Mutating a minibinder against a Rho GTPase-activating protein

The target is Rho GTPase-activating protein 35-like, from Lingula unguis.

Target sequence: MKMSLDDYLQGDAILPMFVEKCIVYIEENGLGSEGLYRVPGNKAHVELLLQKFNEDHTLVFTDLEISVNDVATAVKTFFRELQEPLIPNKLNNEFISAAGIHDKTRRLQALREVLQKLPAGNYRVLKFIATHLNKVTTLSDVNCMTSTNLAICWWPTLLRPEFASLTDMASSAGSLQAVVQTIIDHHGFFFE

Starting binder: MSKKKFRKLFDEFWDYKIQKFFAKAGSMSAPKLLKAFKKFVKKRAKKNPDEDLEELIKEFEKQ

The predicted pose of the binder on its target:
Amino acid sequence: MKMSLDDYLQGDAILPMFVEKCIVYIEENGLGSEGLYRVPGNKAHVELLLQKFNEDHTLVFTDLEISVNDVATAVKTFFRELQEPLIPNKLNNEFISAAGIHDKTRRLQALREVLQKLPAGNYRVLKFIATHLNKVTTLSDVNCMTSTNLAICWWPTLLRPEFASLTDMASSAGSLQAVVQTIIDHHGFFFE
Amino acid sequence: MSKKKFRKLFDEFWDYKIQKFFAKAGSMSAPKLLKAFKKFVKKRAKKNPDEDLEELIKEFEKQ
Repeated sequence: MKMSLDDYLQGDAILPMFVEKCIVYIEENGLGSEGLYRVPGNKAHVELLLQKFNEDHTLVFTDLEISVNDVATAVKTFFRELQEPLIPNKLNNEFISAAGIHDKTRRLQALREVLQKLPAGNYRVLKFIATHLNKVTTLSDVNCMTSTNLAICWWPTLLRPEFASLTDMASSAGSLQAVVQTIIDHHGFFFE
Repeated sequence: MSKKKFRKLFDEFWDYKIQKFFAKAGSMSAPKLLKAFKKFVKKRAKKNPDEDLEELIKEFEKQ
């Protein structure tokens, strides 16, 4: 974890360039891909993509012999390598508590309030990712990826909790999944 | 085991399990998740004795 999100948002950048290029590629070439974000890319291909992009930010992904799964793995790797997670750890308990509220209306209002506490850059990037993941669900009949499946695949990429024990880890996974699933399902309400 | 090393191990477990087990699944219950993680760590320890996973395995015995 060497670079912060803000390092990628220097200047007039609204989104990290690599994230935007990966998502555009996936939306143009891979929304129908079975198991998108669940099936891993080839490790060597992902490393080459990351290396080539670092060498030349104008890289055209179709010039490489890479798959949609390679790009999907690469964008998840970008978030995992951030100095701090996209969802800052200081907010983890607030997100978990809000997502656990039984009444749906109160739950969504509480989650929206916690989302407003994100730094502006984190909020914009999370909006972009949640919008994309919701778009992936619109093709779940083809790609087999519901919001539940995507949340399972994505929560460790977006959140980086420190678990007090193995039992805490096991009991927290469902709550962390619920946070991400709710953000995907209700992105329009959250990010207007 | 350090929290950083544990988190890396957990991430590898999660990537492996979502590929193999969660293809159609919703959430996994906490007891099943813990059992699966314990099994993953024990299998990895057999294949990679140099990784020093014994302290974590001993913690499983306290559960």

Every structure and binding effect here is computed, and none is measured.

1. Could you say whether the binder mutation F10V is favourable for binding? It is predicted to be unfavourable, so the starting design remains the incumbent. Phe10, in the binder's first helix, lies against the target's Trp155 and Met169. Valine keeps Met169 and picks up Phe163 but loses Trp155, which suggests that this greasy patch prefers a larger side chain.

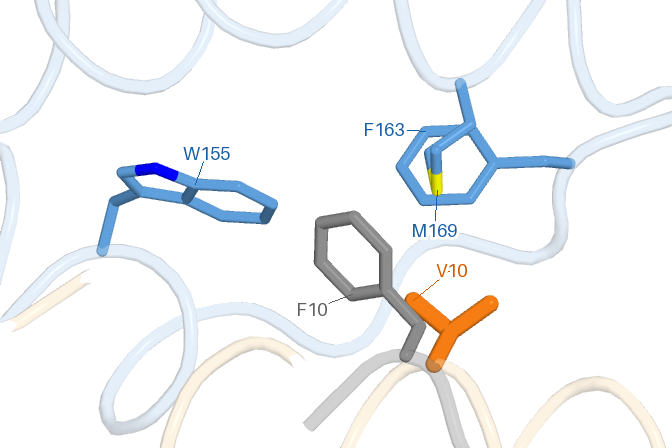
F10V beside the target's Trp155, Phe163 and Met169, with the old side chain gray, the new one orange and target residues blue. Throughout, dashed lines are the polar contacts of just the one model drawn; some don't hold up in repeat predictions, and the text doesn't count them.

2. True or false: a mutant with F6Y, W14I and L33I would outperform the incumbent. False, it is predicted to do far worse, with no reliable placement on the target. In the incumbent, Phe6 meets the target's Leu166 and Leu33 its Ala170, while Trp14 covers Ile152, Trp155 and Pro156 and hydrogen-bonds to the Ile152 backbone. Isoleucine cannot supply that bond, a plausible cost, though the three mutations cannot be separated.

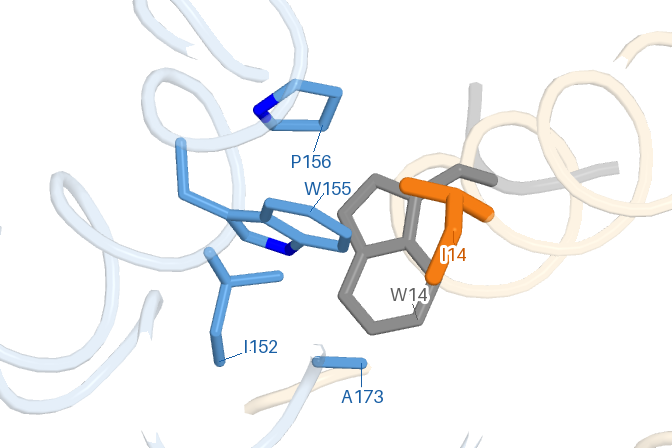
W14I with the target's Ile152, Trp155, Pro156 and Ala173.

3. True or false: with Q19M, the binder no longer binds as well as the incumbent. False, it is predicted to bind about as well, and the incumbent stays. Gln19, in the first helix, touches the target's Pro40, whereas methionine reaches Arg38 and Cys153. The binder's Ala23 also gains a backbone hydrogen bond to the target's Asn149, but the exchange brings no evident advantage.

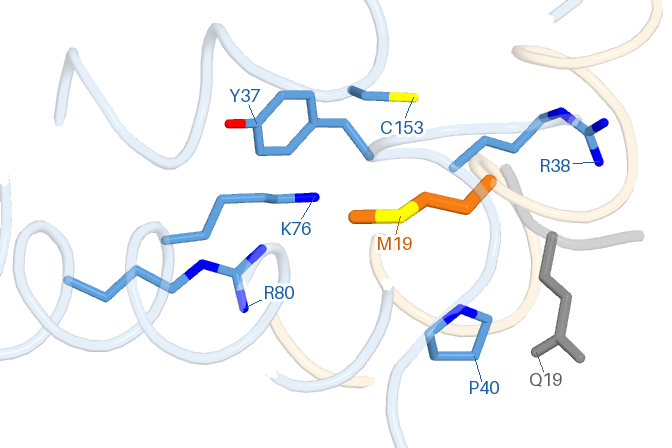
Q19M among target residues including Arg38, Pro40 and Cys153.

4. Do F22L and A30P together reduce affinity? No, predicted affinity holds steady, and neither is kept. In the second helix, leucine meets the target's Ile152 just as Phe22 does, so an aromatic ring seems dispensable. Proline, at the start of the third helix, keeps Ala30's contact with the target's Ala170 and adds Ser171.

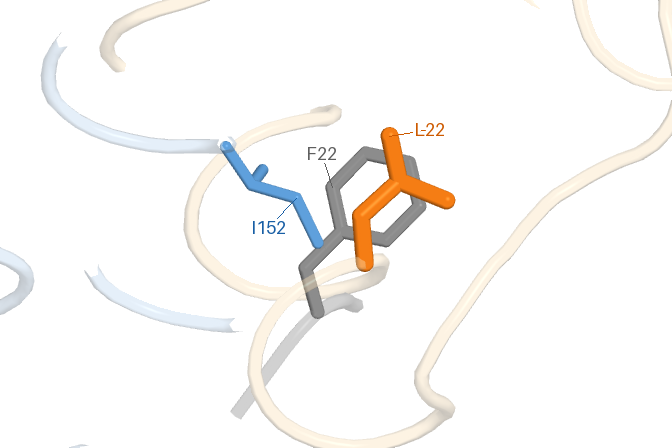
F22L next to the target's Ile152.

5. After A30Q and L34V, how well does this binder bind? Probably about as well as before, the model says, so the incumbent stands. Gln30 extends from the target's Ala170 to Ser171. Val34, though shorter than leucine, still reaches the target's Leu166, as does the binder's Lys38 now. This stretch of the third helix appears forgiving.

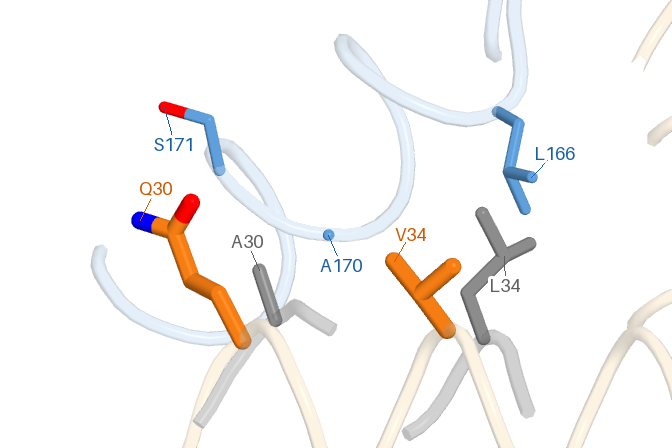
L34V and A30Q with the target's Leu166, Ala170 and Ser171.

6. Which way does A25I shift affinity? Neither way, by prediction, and it is set aside. Ala25, in the second helix, only grazes the target's Ile152, and isoleucine does no more. The added bulk probably finds little surface to cover.

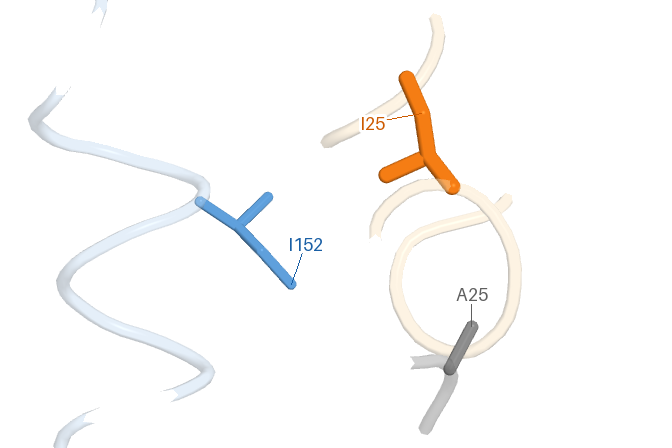
A25I near the target's Ile152, with the old binder laid onto the new pose.

7. Would you call F6M with L34K a favourable change? It is predicted to be neutral, and the incumbent remains. Methionine gives up Phe6's contact with the target's Leu166. Lys34 keeps leucine's contact with that same residue, presumably through its hydrocarbon stem, and hydrogen-bonds to the target's Thr167. Loss and gain may cancel, or both may be minor.

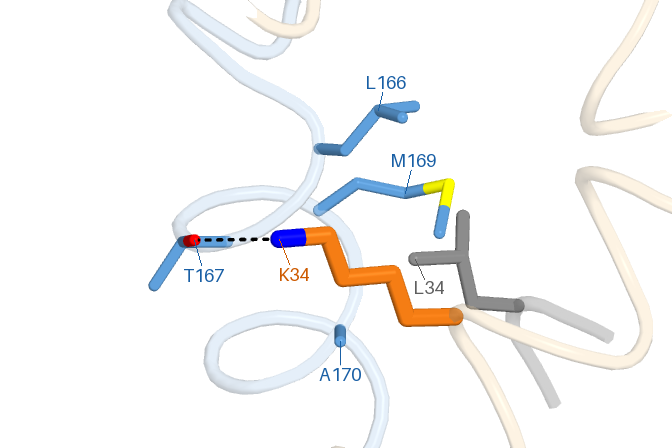
L34K with the target's Leu166, Thr167, Met169 and Ala170.

8. True or false: the mutant with D11W and Q19A would outperform the incumbent. True in the prediction, and it becomes the incumbent. Asp11, in the first helix, merely brushes the target's Pro156. Tryptophan spreads across Arg80, Pro156 and Arg160 and hydrogen-bonds to the Pro156 backbone, while Ala19 lets go of the target's Pro40 and only skims Arg38. A flat indole suits proline rings and arginine side chains, making Trp11 the likelier contributor, although it is not tested alone.

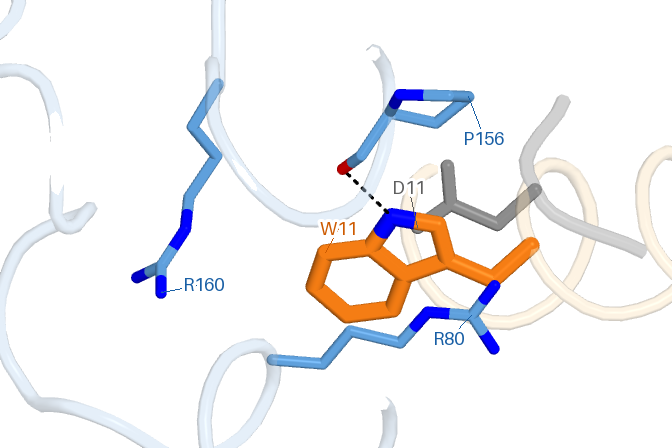
D11W with the target's Arg80, Pro156 and Arg160.

9. True or false: with E12V and A30D, the binder no longer matches the incumbent. True, predicted binding is far poorer, with no trustworthy docked arrangement, and both are dropped. Valine cannot make the salt bridge from the binder's Glu12 to the target's Lys43, and aspartate puts a charge where Ala30 meets the target's Ala170. Since position 30 has accepted proline and glutamine, charge is a likelier problem there than size, but either mutation could be responsible.

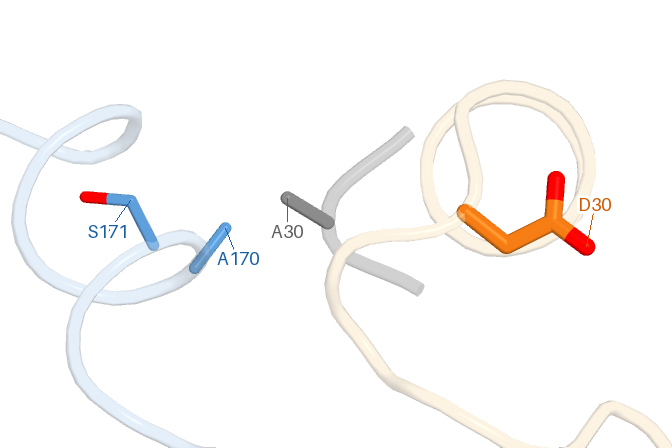
A30D near the target's Ala170 and Ser171, with the mutant laid onto the earlier design's pose.

10. Does R7W reduce affinity? No, computed affinity increases, and this mutant takes over as incumbent. Arg7, in the first helix, lies along the target's Arg160 and hydrogen-bonds to the Pro161 backbone. Tryptophan forgoes that bond here but rests against Pro156, Arg160 and Pro161. The gain probably comes from covering this proline-rich surface with a broad ring while removing a positive charge beside Arg160.

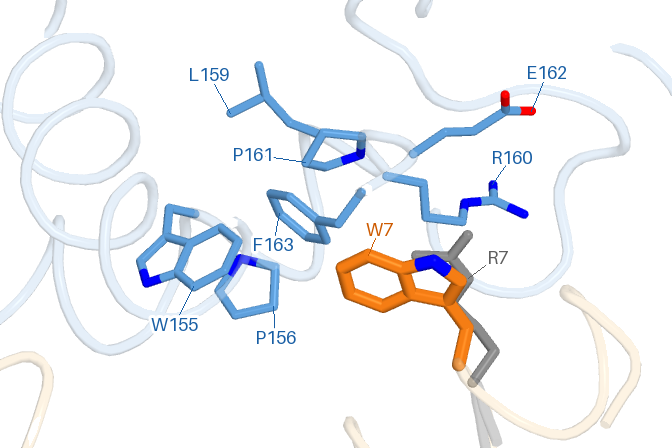
R7W among target residues including Pro156, Arg160 and Pro161.

11. After F10R and M28F, how well does the binder bind? It is expected to bind far less well, with no dependable position on the target, so the incumbent stays. Met28, in a binder loop, has no lasting target contact to lose, whereas Phe10 sits against the target's Trp155, Pro156 and Met169. Forcing a charge into that nonpolar patch is the likelier cause, though the loop mutation may contribute.

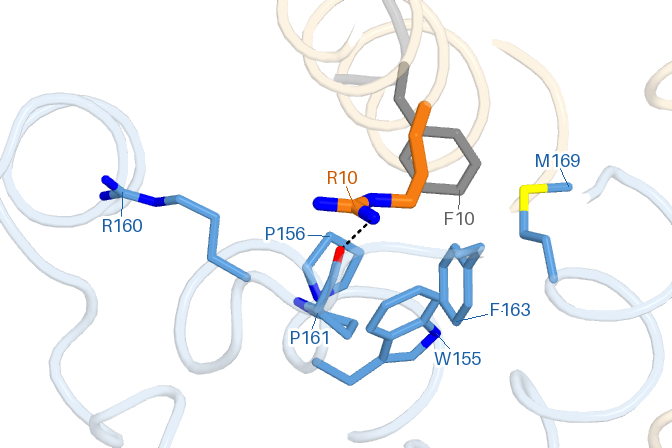
F10R among target residues including Trp155, Pro156 and Met169.

12. In which direction do K4E and A30P move affinity? Upward, the model predicts, and both are carried forward. Lys4, in the first helix, touches the target's Lys2; glutamate makes no consistent contact here but removes that pairing of like charges. Pro30 again adds the target's Ser171 to Ala170, and the binder's Trp7 gains a hydrogen bond to the target's Pro161 backbone. A30P appeared earlier in a tie, so it cannot simply take the credit.

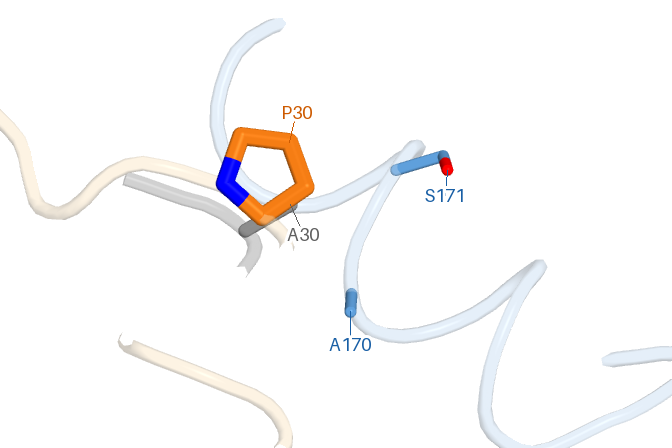
A30P with the target's Ala170 and Ser171.

13. Could you say whether K3R, F21D and F22V together are favourable? Yes, they are predicted to be, and this mutant is the new incumbent. Arg3 keeps lysine's salt bridge to the target's Glu162 and adds a hydrogen bond to the Arg160 backbone. Val22 retains the target's Arg38, Asn149 and Ile152 but loses Cys153, and loop position 21 has no persistent contact either way. Arginine's richer hydrogen bonding may help, as may a new bond from the backbone of the binder's Lys20 to the target's Arg38, but no mutation is isolated.

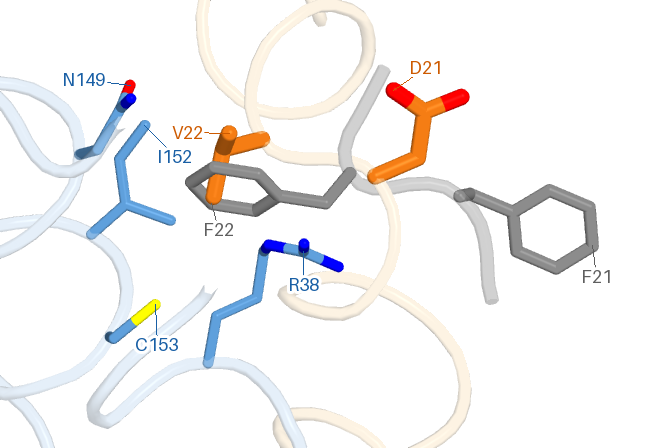
F22V and F21D with the target's Arg38, Asn149, Ile152 and Cys153.

14. True or false: a mutant with K20M, P30V and L34I would outperform the incumbent. False, the two are predicted to tie, and the incumbent is kept. Val30 touches the target's Ala170 and Ser171 as proline does, and Ile34 extends from Leu166 to Thr167 and Ala170. Met20, however, lacks Lys20's backbone bond to the target's Arg38, and Arg3 loses its bond to the target's Arg160. These shifts may offset one another.

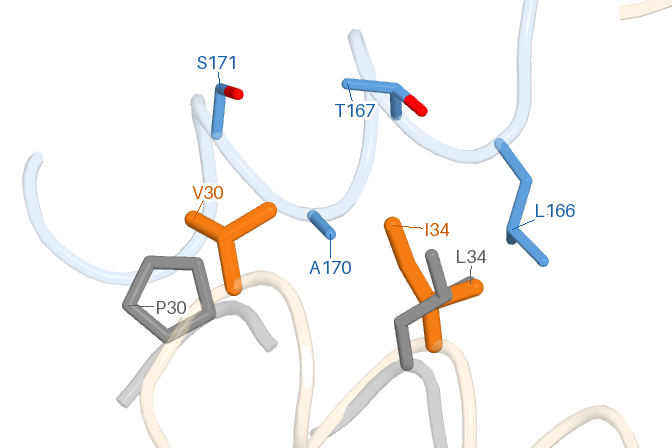
L34I and P30V with the target's Leu166, Thr167, Ala170 and Ser171.

15. True or false: with F10K and E59R, the binder no longer binds as well as the incumbent. True, it is modelled as binding less well, and neither is kept. The binder shifts on the target. Lys10 holds none of phenylalanine's contacts with the target's Trp155, Pro156 and Met169, and Arg59, in the fourth helix, loses glutamate's contact with Leu166. Either could matter, but the result fits a preference for a large nonpolar residue at position 10.

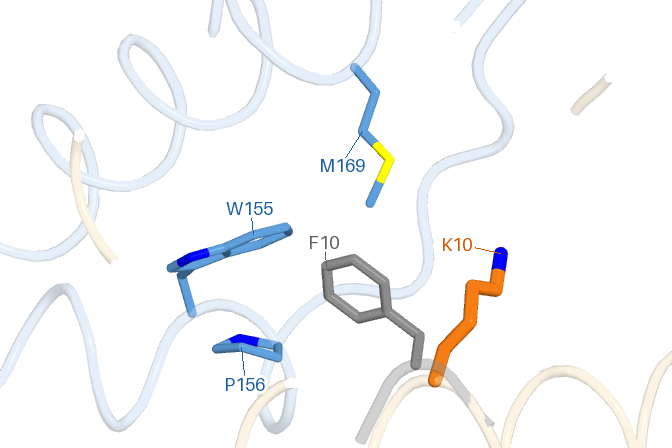
F10K with the target's Trp155, Pro156 and Met169.

16. Do A45N and Q63L reduce affinity? No, predicted affinity rises, and the mutant replaces the incumbent. Position 45, in the third helix, has no sustained target contact before or after. At the binder's C-terminus, Gln63 hardly reaches the target's Thr167, whereas leucine settles against Leu166. That hydrophobic pairing is the likelier explanation, though contacts along the first helix also rearrange and Asn45 could act indirectly.

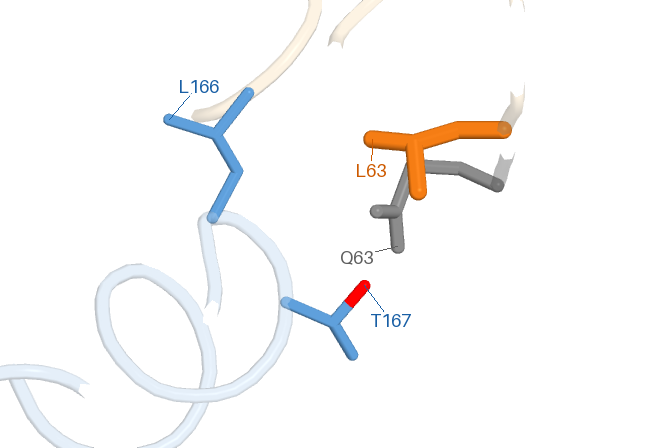
Q63L with the target's Leu166 and Thr167.

17. After A19D and F37E, how well does the binder bind? Far less well, by prediction, with no credible placement, so the incumbent holds. Ala19's backbone hydrogen-bonds to the target's Arg38, and Phe37, in the third helix, lies against the target's Met169. Glutamate in place of that ring probably brings a charge onto a greasy surface and may disturb the binder's fold, but Asp19 could share the blame.

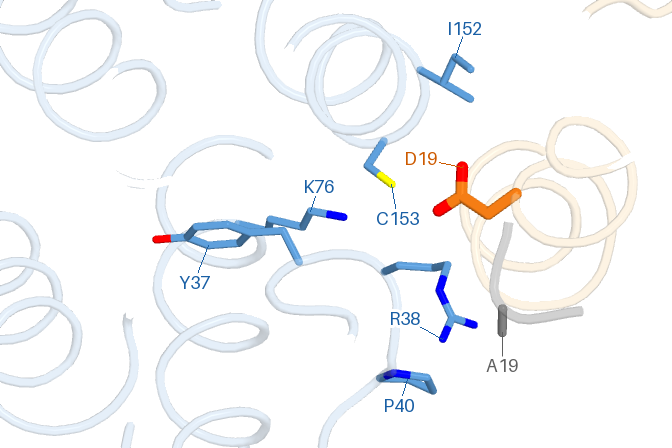
A19D near the target's Arg38, Pro40 and Cys153, with the mutant laid onto the earlier design's pose.

18. Which way do S29T and L63V shift affinity? Downward, in the prediction, and both are discarded. Loop position 29 has no regular target contact with either side chain. Val63 loses leucine's contact with the target's Leu166 and only grazes Thr167, so it is probably too short, although Thr29 is not ruled out.

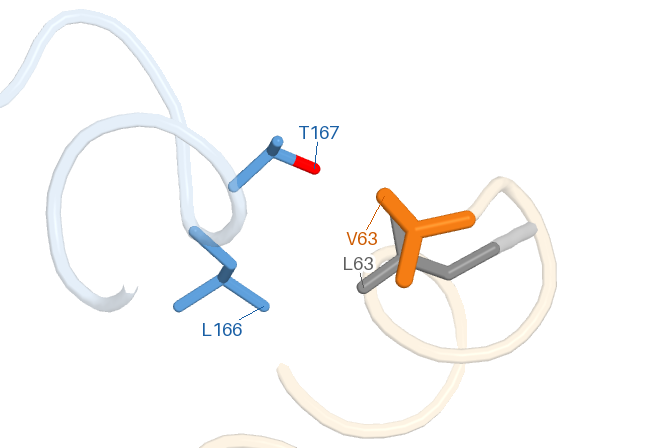
L63V with the target's Leu166 and Thr167.

The best design overall is mutant 16, predicted to bind far better than the start, with a confidently modelled interface. It carries K3R, K4E, R7W, D11W, Q19A, F21D, F22V, A30P, A45N and Q63L.

Final binder: MSREKFWKLFWEFWDYKIAKDVAKAGSMSPPKLLKAFKKFVKKRNKKNPDEDLEELIKEFEKL

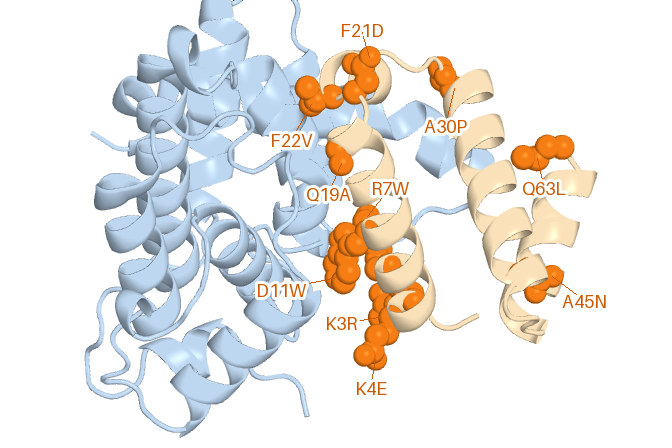
The whole final complex, with the target pale blue, the binder pale orange and side chains that differ from the start as orange spheres.

So what does this target want? The predictions favor large aromatics along the binder's first helix: Trp7, Phe10, Trp11 and Trp14 surround the target's Pro156, and the tryptophans also hydrogen-bond to the target's backbone. Positions 7 and 10 have the firmest evidence, each having been mutated alone. In the final model, complementary charges flank these rings, with the binder's Arg3, Glu4 and Asp15 pairing with the target's Glu162, Lys2 and Arg80, respectively. Medium-sized hydrophobic residues at binder positions 18 and 22 cover the target's Arg38, Ile152 and Cys153.

The predictions also favor a largely nonpolar cover for the target's Leu166, Met169 and Ala170, supplied by the binder's Pro30, Leu33, Leu34, Phe37, Leu56, Phe60 and Leu63. Position 34 accepts varied side chains and position 30 several uncharged ones, while extra bulk at 25 brings no evident gain. The models argue against shrinking Phe10 and, less certainly because the mutations come in groups, against charge at 10, acids at 19, 30 or 37, replacing Glu12 or Trp14, and shortening Leu63.